How can a small helical protein grip a surface crowded with charged side chains? On this ferric uptake regulation protein from Leptospiraceae, glutamates and lysines lie among nonpolar patches, and a binder must compete with water for each polar group it covers.

Target sequence: MQNDPISSEDTKKEMLAFEEYLKEKGLKITNQRLLVAQKIFSSHNHFTAEGLLDELKDNKDRISKATIYRILAIMVEAGLLEEHDFGKDYKYYEHIIGHEHHDHIICMQCGRTVEFIDERIEELQNKAASENGFTITGHSLNIFGNCTNFATCEHKNKK

Starting minibinder, 82 residues in two helices: SLQRRYFSKRRFYRAFRRSYRAARRRFRARHSPGGPANDPDAAAEDLQRFAELDDAYLEERRYFRSMTREYRQKRRAYRASQ

Predicted structure:
């Protein structure tokens, strides 16, 4: 199943929620914050901070690293993004709205992260939970490994 | 799965609802008797902006309520099949 980008309608709802959160916290709504937020909310379902920095490095509106990390922190506080810490250098952000991908494979060498859904795994999880008297309300599965072709992996230089 | 989608959607809905409720409180305070919305043009713009937020919130709430019904129906069917 392919990873679809966030819809423009979902992006609009995220932007509305973010703007109102800024107002509630007494934080200034600047054009820079809105531009960065629009880029974050309209991009892929998931991203790394480093990948976002690289995407924004070539924009004529030069944006500092500190600014980007501050905006990401605000979005996490607002409940609009989820932050995953997969190790020292592998911080990973996901939209909460419209997100359907919960399971991850992470390369411990290059940080490449793959989202996946496997119905066979989900069925086994449901069976295990029910056999132990539980109803699942959610789960998180992270698989740590290494890319099979790490030496030639193009993802080492991309997000 | 429907369960995964339901709980993910619930998280966003709750975050959006918090923002909406805070905005609604501020809106009502601005438009109460003696409030700061004295300029007719500023008041009209403020009304329009809140109407956009209100519409987006009600749409999200409707969608979430539909997912909640579907999730509960499927969960009942699963329990009945055990």
């Amino acid at each position: 199943m392919q990873n679809d980008p966030i819809s423009s309608e979902d992006t609009k709802k995220e932007m509305l929620a973010f703007e109102e959160y800024l107002k509630e916290k007494g934080l200034k709504i600047t054009n820079q914050r809105l531009l960065v937020a629009q880029k974050i909310f309209s991009s892929h379902n998931h991203f790394t901070a480093e990948g976002l920095l690289d995407e924004l490095k070539d924009n004529k509106d030069r944006i500092s690293k500190a600014t980007i990390y501050r905006i990401l922190a605000i979005m996490v506080e607002a409940g609009l993004l989820e932050e995953h810490d997969f190790g020292k250098d592998y911080k990973y952000y996901e939209h909460i709205i419209g997100h359907e991908h919960h399971d991850h494979i992470i390369c411990m060498q290059c940080g490449r992260t793959v989202e996946f859904i496997d119905e066979r795994i989900e069925e086994l999880q449901n069976k295990a939970a029910s056999e132990n008297g539980f109803t699942i309300t959610g789960h998180s599965l992270n698989i740590f490994g290494n890319c099979t072709n790490f030496a030639t992996c193009e993802h080492k230089n991309k997000k | 799965s429907l369960q995964r989608r339901y709980f993910s959607k619930r998280r966003f809905y709750r975050a959006f609802r918090r923002s909406y409720r805070a905005a609604r409180r501020r809106f009502r305070a601005r438009h109460s008797p003696g409030g700061p919305a004295n300029d007719p043009d500023a008041a009209a713009e403020d009304l329009q902006r809140f109407a956009e937020l209100d519409d987006a919130y009600l749409e999200e709430r409707r969608y979430f309520r539909s997912m909640t019904r579907e999730y509960r129906q499927k969960r009942r069917a699963y329990r009945a099949s055990q």

Structures and outcomes alike are computed rather than measured, so treat each effect on binding as a plausible guess. Each variant is built on and compared with the reference, the best design so far.

## Variant 1: S19L

Does S19L reduce binding to the target? S19, on the binder's first helix, only grazes target A17, E20 and Y21.

No, it increases predicted binding, and S19L enters the reference. Leucine packs against those same residues, probably filling space that the small, polar serine leaves open. Nearby, binder R18 gains a salt bridge to target E24.

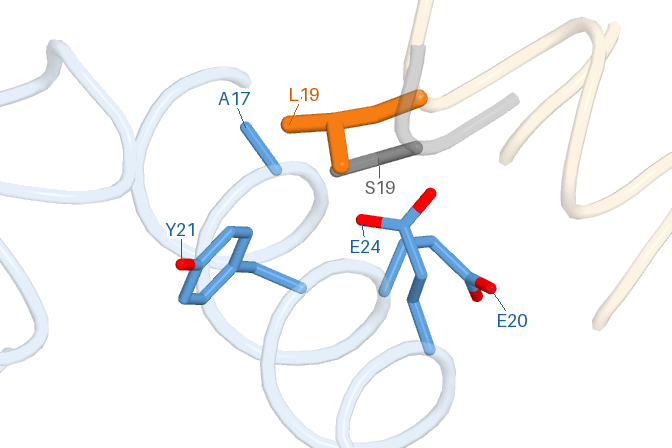
S19L beside target A17, E20 and Y21, with the old side chain gray, the new one orange and target residues blue. Each close-up shows one of several predicted models, with close polar atoms joined by dashes; the text goes by what most predictions agree on, which may be fewer bonds.

## Variant 2: R11N+L19Q

Is the effect of R11N+L19Q on affinity positive, negative, or null? On the first helix, binder R11 pairs with target E82, while binder L19 covers target A17, E20 and Y21.

Strongly negative, by prediction. Asparagine loses the salt bridge and only brushes target I96, while glutamine still meets target A17 and Y21. Both the lost charge pair and a polar amide on a largely nonpolar patch may contribute.

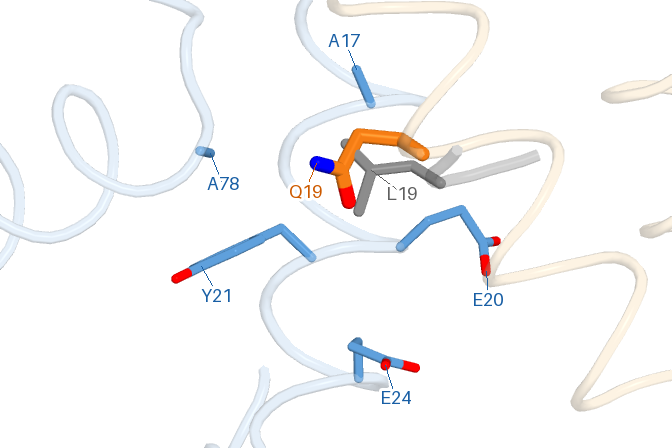
L19Q with target A17, E20 and Y21.

## Variant 3: S1H+E59Y

Does S1H+E59Y make this a better binder? S1, at the binder's tip, skims target E100, and E59, on its second helix, sits near the like charge of target E9.

No, it is predicted to be much worse. The variant cannot be placed on the target with confidence, so contacts offer no explanation.

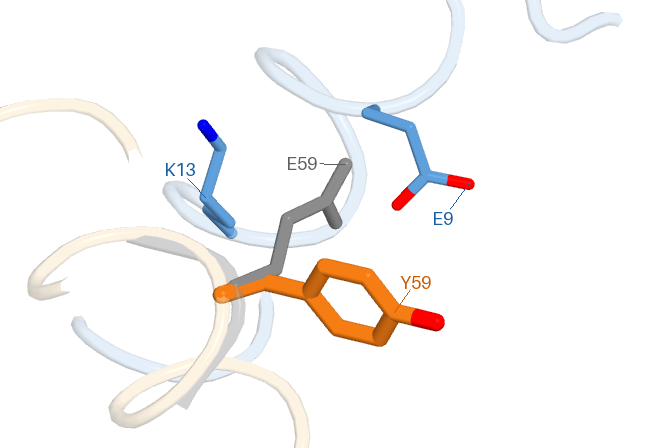
E59Y with target E9 and K13.

## Variant 4: A15I+E59S

Does A15I+E59S reduce binding? A15, on the binder's first helix, hardly reaches target A78, and binder E59 still faces the negative charge of target E9.

No, modelled binding increases, and both edits join the reference. Isoleucine rests on target G79, and serine hydrogen-bonds to target E9. Better packing and relief of repulsion are both plausible, but their shares cannot be separated.

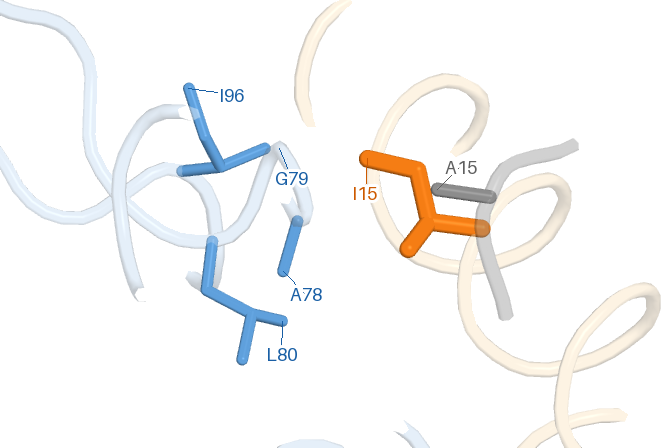
A15I with target A78, G79 and L80.

## Variant 5: F12R+R49K

Is the effect of F12R+R49K positive, negative, or null? F12, on the binder's first helix, nestles among target K13, L80 and I97. R49, on its second, has no lasting target contact.

Negative, with a large predicted loss. Of those partners, arginine keeps only target I97, and a new salt bridge from binder K49 to target E19 does not compensate. A charged group probably suits this nonpolar patch poorly, though the edit is not isolated.

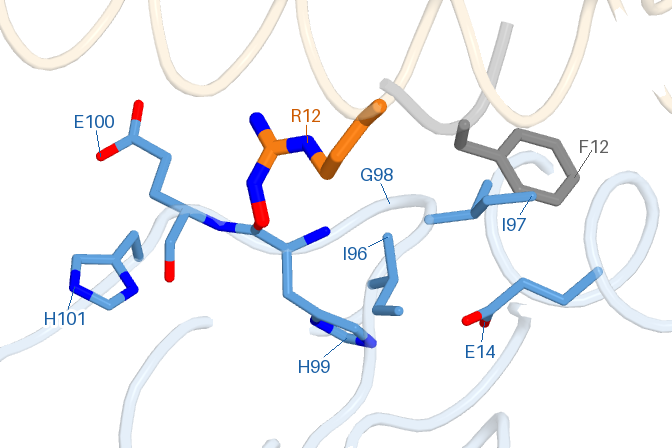
F12R with target E14, I96 and I97.

## Variant 6: R11L+F16I

Does R11L+F16I improve the binder? Binder R11 pairs with target E82 and leans on target I96. Further along that helix, binder F16 lies against target K13 and A17.

No, it is expected to bind far worse. Leucine cannot form the salt bridge and scarcely meets target I96, while the shorter, branched isoleucine makes no stable contact. Either loss could account for the drop.

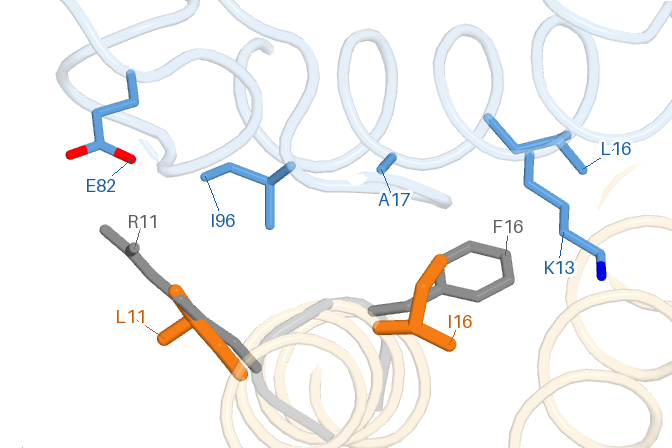
R11L+F16I with target K13, A17, E82 and I96.

## Variant 7: F12M

Does F12M reduce binding? The binder's F12 ring sits against target K13, L80 and I97.

Yes, it sharply reduces predicted binding. Methionine touches target I96 and I97 but loses K13 and L80. Because this edit stands alone, it suggests that hydrophobicity is not enough: the broad, rigid ring seems to span the patch in a way a flexible chain does not.

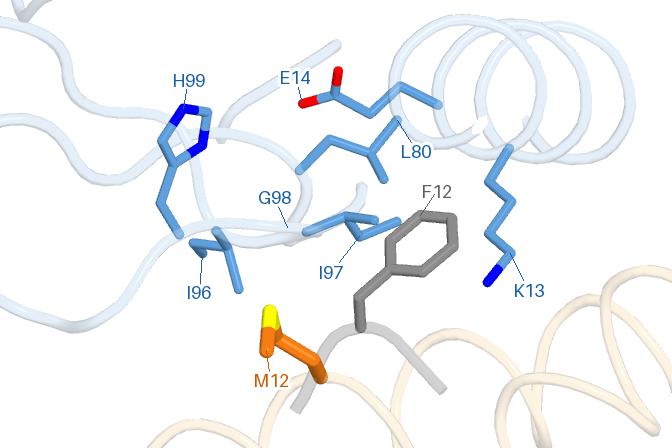
F12M with target K13, L80, I96 and I97.

## Variant 8: K9R+Y78W

Is the effect of K9R+Y78W positive, negative, or null? K9, on the binder's first helix, lies near the like charge of target K13. Y78, late in its second helix, has no steady partner.

Positive in the prediction, so the reference takes both edits. Arginine remains near target K13 but also pairs with target D10 and packs against I97. Tryptophan lies across target E123, N126, K127 and S130, hydrogen-bonding to E123. The new charge pair, the surface covered by the large ring, or both may explain the gain.

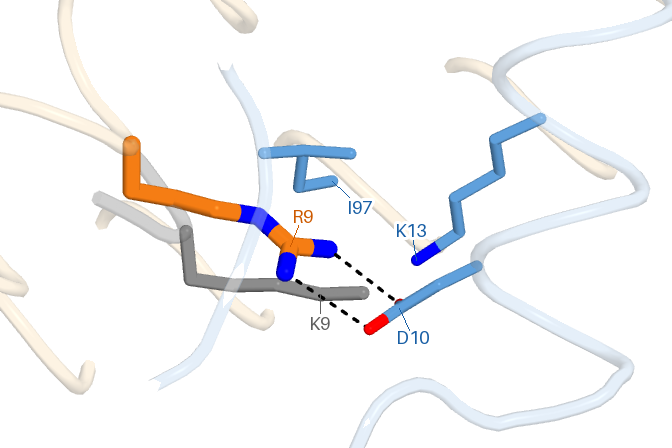
K9R with target D10, K13 and I97.

## Variant 9: R11E+F12E

Does R11E+F12E make a better binder? Binder R11 engages target E82 and I96, and binder F12 now contacts target K13, E14, A17, L80, I96 and I97.

No, a far worse one, as computed. Binder E11 faces the like charge of target E82. Binder E12 finds a salt bridge to target K13 and a backbone hydrogen bond to target G98, but loses most of the ring's packing. These polar gains probably cannot repay the repulsion and lost burial.

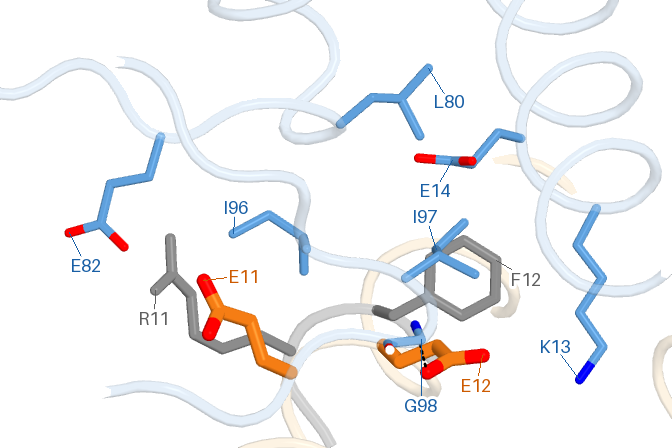
R11E+F12E with target K13, E82, I97 and G98.

## Variant 10: Q3F

Does Q3F reduce binding? Q3, early in the binder's first helix, hydrogen-bonds to target N126 and rests on target I136.

No, predicted binding holds, and the reference keeps Q3. Phenylalanine finds no steady contact, which suggests that the glutamine's interactions add little, perhaps because water can replace its hydrogen bond.

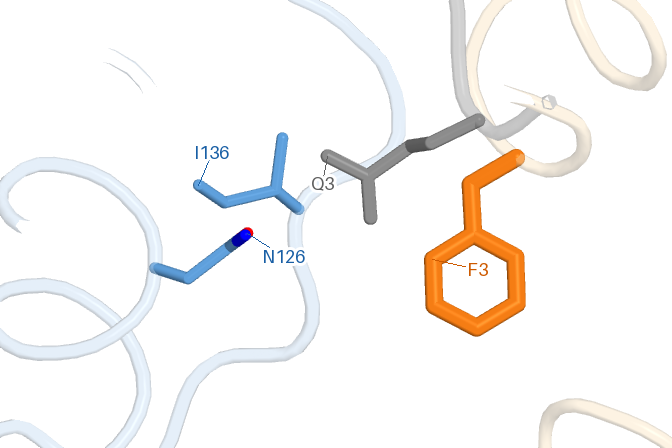
Q3F with target N126 and I136.

## Variant 11: E52V

Is the effect of E52V positive, negative, or null? E52, on the binder's second helix, lies against target K12 and forms a salt bridge with it.

Essentially null in the prediction, and the edit is not kept. Valine packs against target L16 instead, apparently trading a charge pair for a nonpolar contact of similar worth.

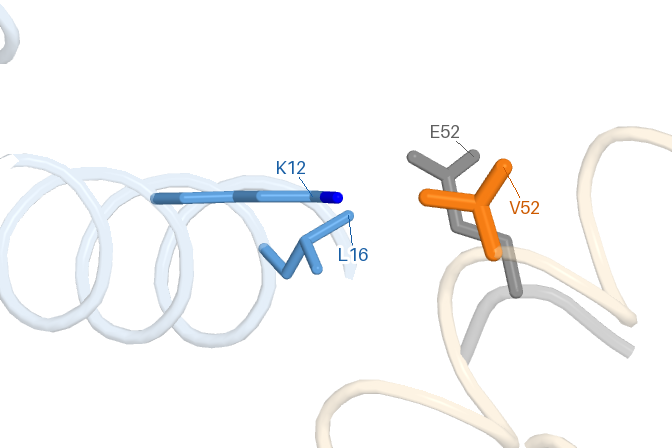
E52V with target K12 and L16.

## Variant 12: R9K+I15A

Does R9K+I15A, which restores two starting residues, improve the binder? Binder R9 engages target D10 and I97, and binder I15 covers target G79.

No, it is predicted to be worse. Lysine keeps the salt bridge to target D10 but not the packing on I97, and alanine only skims target A78 and G79. Binder W78 also loses target E123. Reduced packing is a likely cause, though neither edit can be singled out.

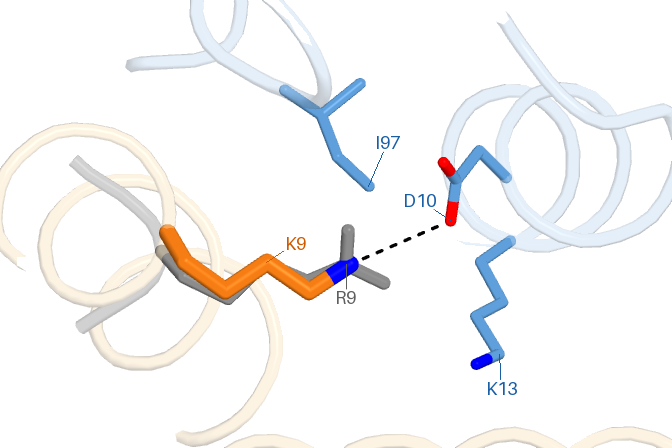
R9K with target D10, K13 and I97.

## Variant 13: R4H

Does R4H reduce binding? R4, on the binder's first helix, forms salt bridges with target D103 and E122, and hydrogen bonds with target H139 and the H101 backbone.

No, modelled binding stays about level, and R4 remains in the reference. Histidine packs against target H101 and H139 and hydrogen-bonds to E122 and H139, while binder R5 gains a salt bridge to target E100. Together these may offset the lost charge pairs.

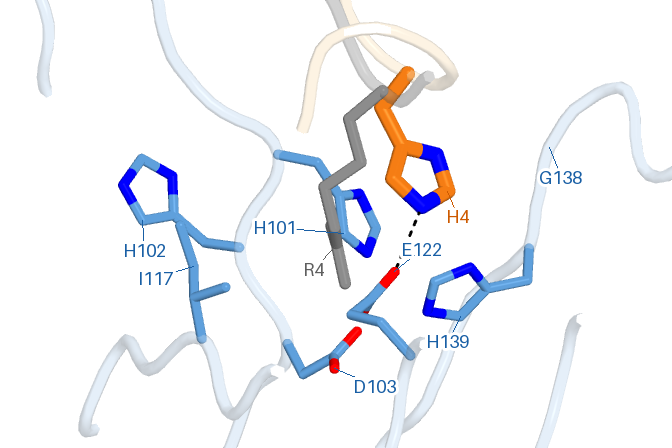
R4H with target H101, D103, E122 and H139.

## Variant 14: F12M+A56D

Is the effect of F12M+A56D positive, negative, or null? Binder F12 fills the patch around target L80, I96 and I97. A56, on the binder's second helix, lightly touches target K13 and L16.

Strongly negative, by prediction. No reliable pose emerges, so there are no new contacts to interpret. F12M is costly on its own in variant 7 and may suffice here, leaving the role of A56D unknown.

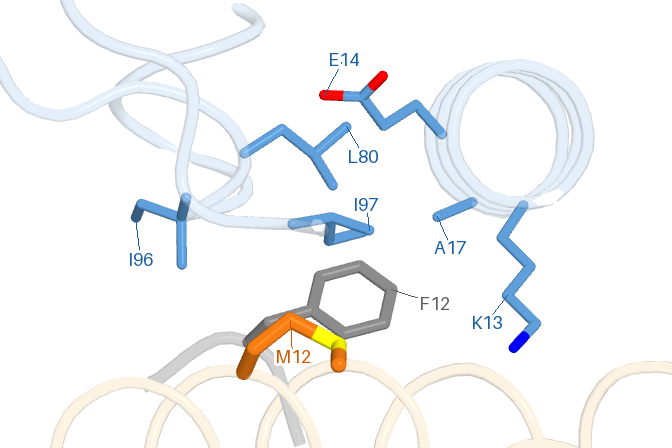
F12M with target A17, L80, I96 and I97.

## Variant 15: F16E+L19K

Does F16E+L19K make this a better binder? Binder F16 covers target K13 and A17, and binder L19, one turn along, covers target A17, E20 and Y21.

No, its expected binding is far worse. Its placement is too uncertain to assign contacts. Putting two charges on the helix's nonpolar face plausibly makes that face expensive to bury.

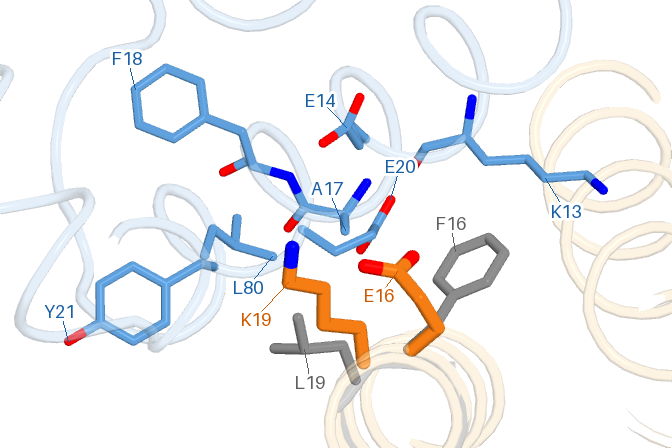
F16E+L19K, laid onto the earlier design's pose, with target K13, A17, E20 and Y21.

## Variant 16: F12Q+S66Q

Does F12Q+S66Q reduce binding? Binder F12 reaches from target K13, E14 and A17 across to L80, I96 and I97. S66, on the binder's second helix, has no regular partner.

Yes, predicted binding falls steeply. Binder Q12 hydrogen-bonds to the backbone of target I96, G98 and H99, but packs only against I96 and I97. Binder Q66 remains unengaged, so the missing ring is the likelier cause.

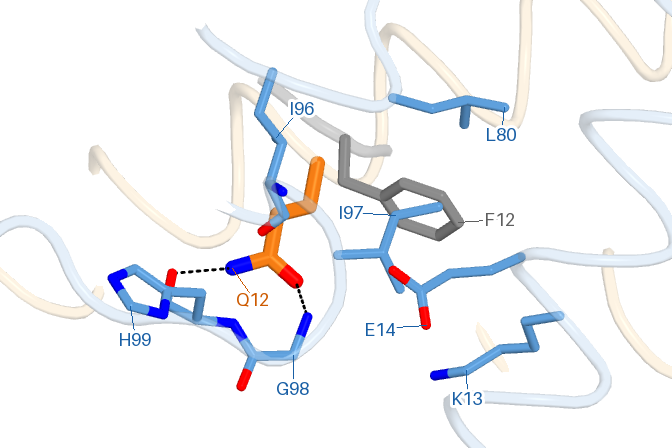
F12Q with target I96, I97, G98 and H99.

## What this target wants

The best design is variant 8, carrying K9R+A15I+S19L+E59S+Y78W. It is predicted to bind far better than the start, through a confidently modelled interface.

Final sequence: SLQRRYFSRRRFYRIFRRLYRAARRRFRARHSPGGPANDPDAAAEDLQRFAELDDAYLSERRYFRSMTREYRQKRRAWRASQ

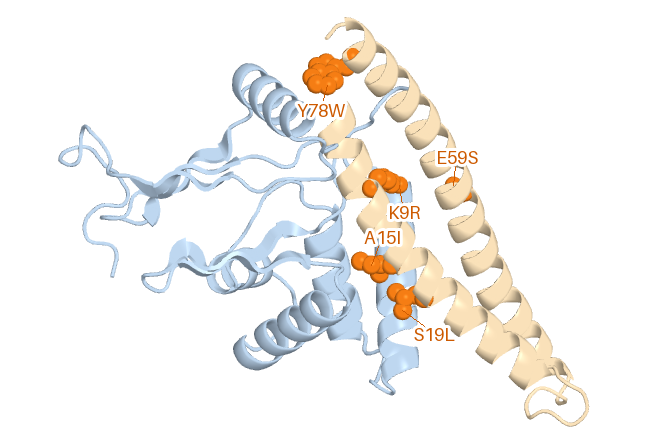
The final complex, with the target pale blue, the binder pale orange and side chains that differ from the start as orange spheres.

The predictions favor a nonpolar stripe along the binder's first helix. Its clearest requirement is the F12 ring, set against target L80, I96, I97 and the neighboring helix: every variant replacing it fares far worse. Leucine at binder position 19 outperforms serine over target A17 and Y21. Binder F16 and I15 extend the stripe, though their support comes only from paired edits.

Around this core, and again on paired evidence, the predictions favor binder R11 opposite target E82, binder R9 reaching target D10 and I97, a small neutral S59 beside target E9, and a broad W78 ring on the target helix from E123 to S130. Binder positions 3, 4 and 52 each tolerate the one substitution tried.

The changes to avoid are polar or charged residues in the stripe, aliphatic substitutes for its rings, and loss of the positive charge facing target E82. In these models, new salt bridges and hydrogen bonds do not make up for lost packing at the core.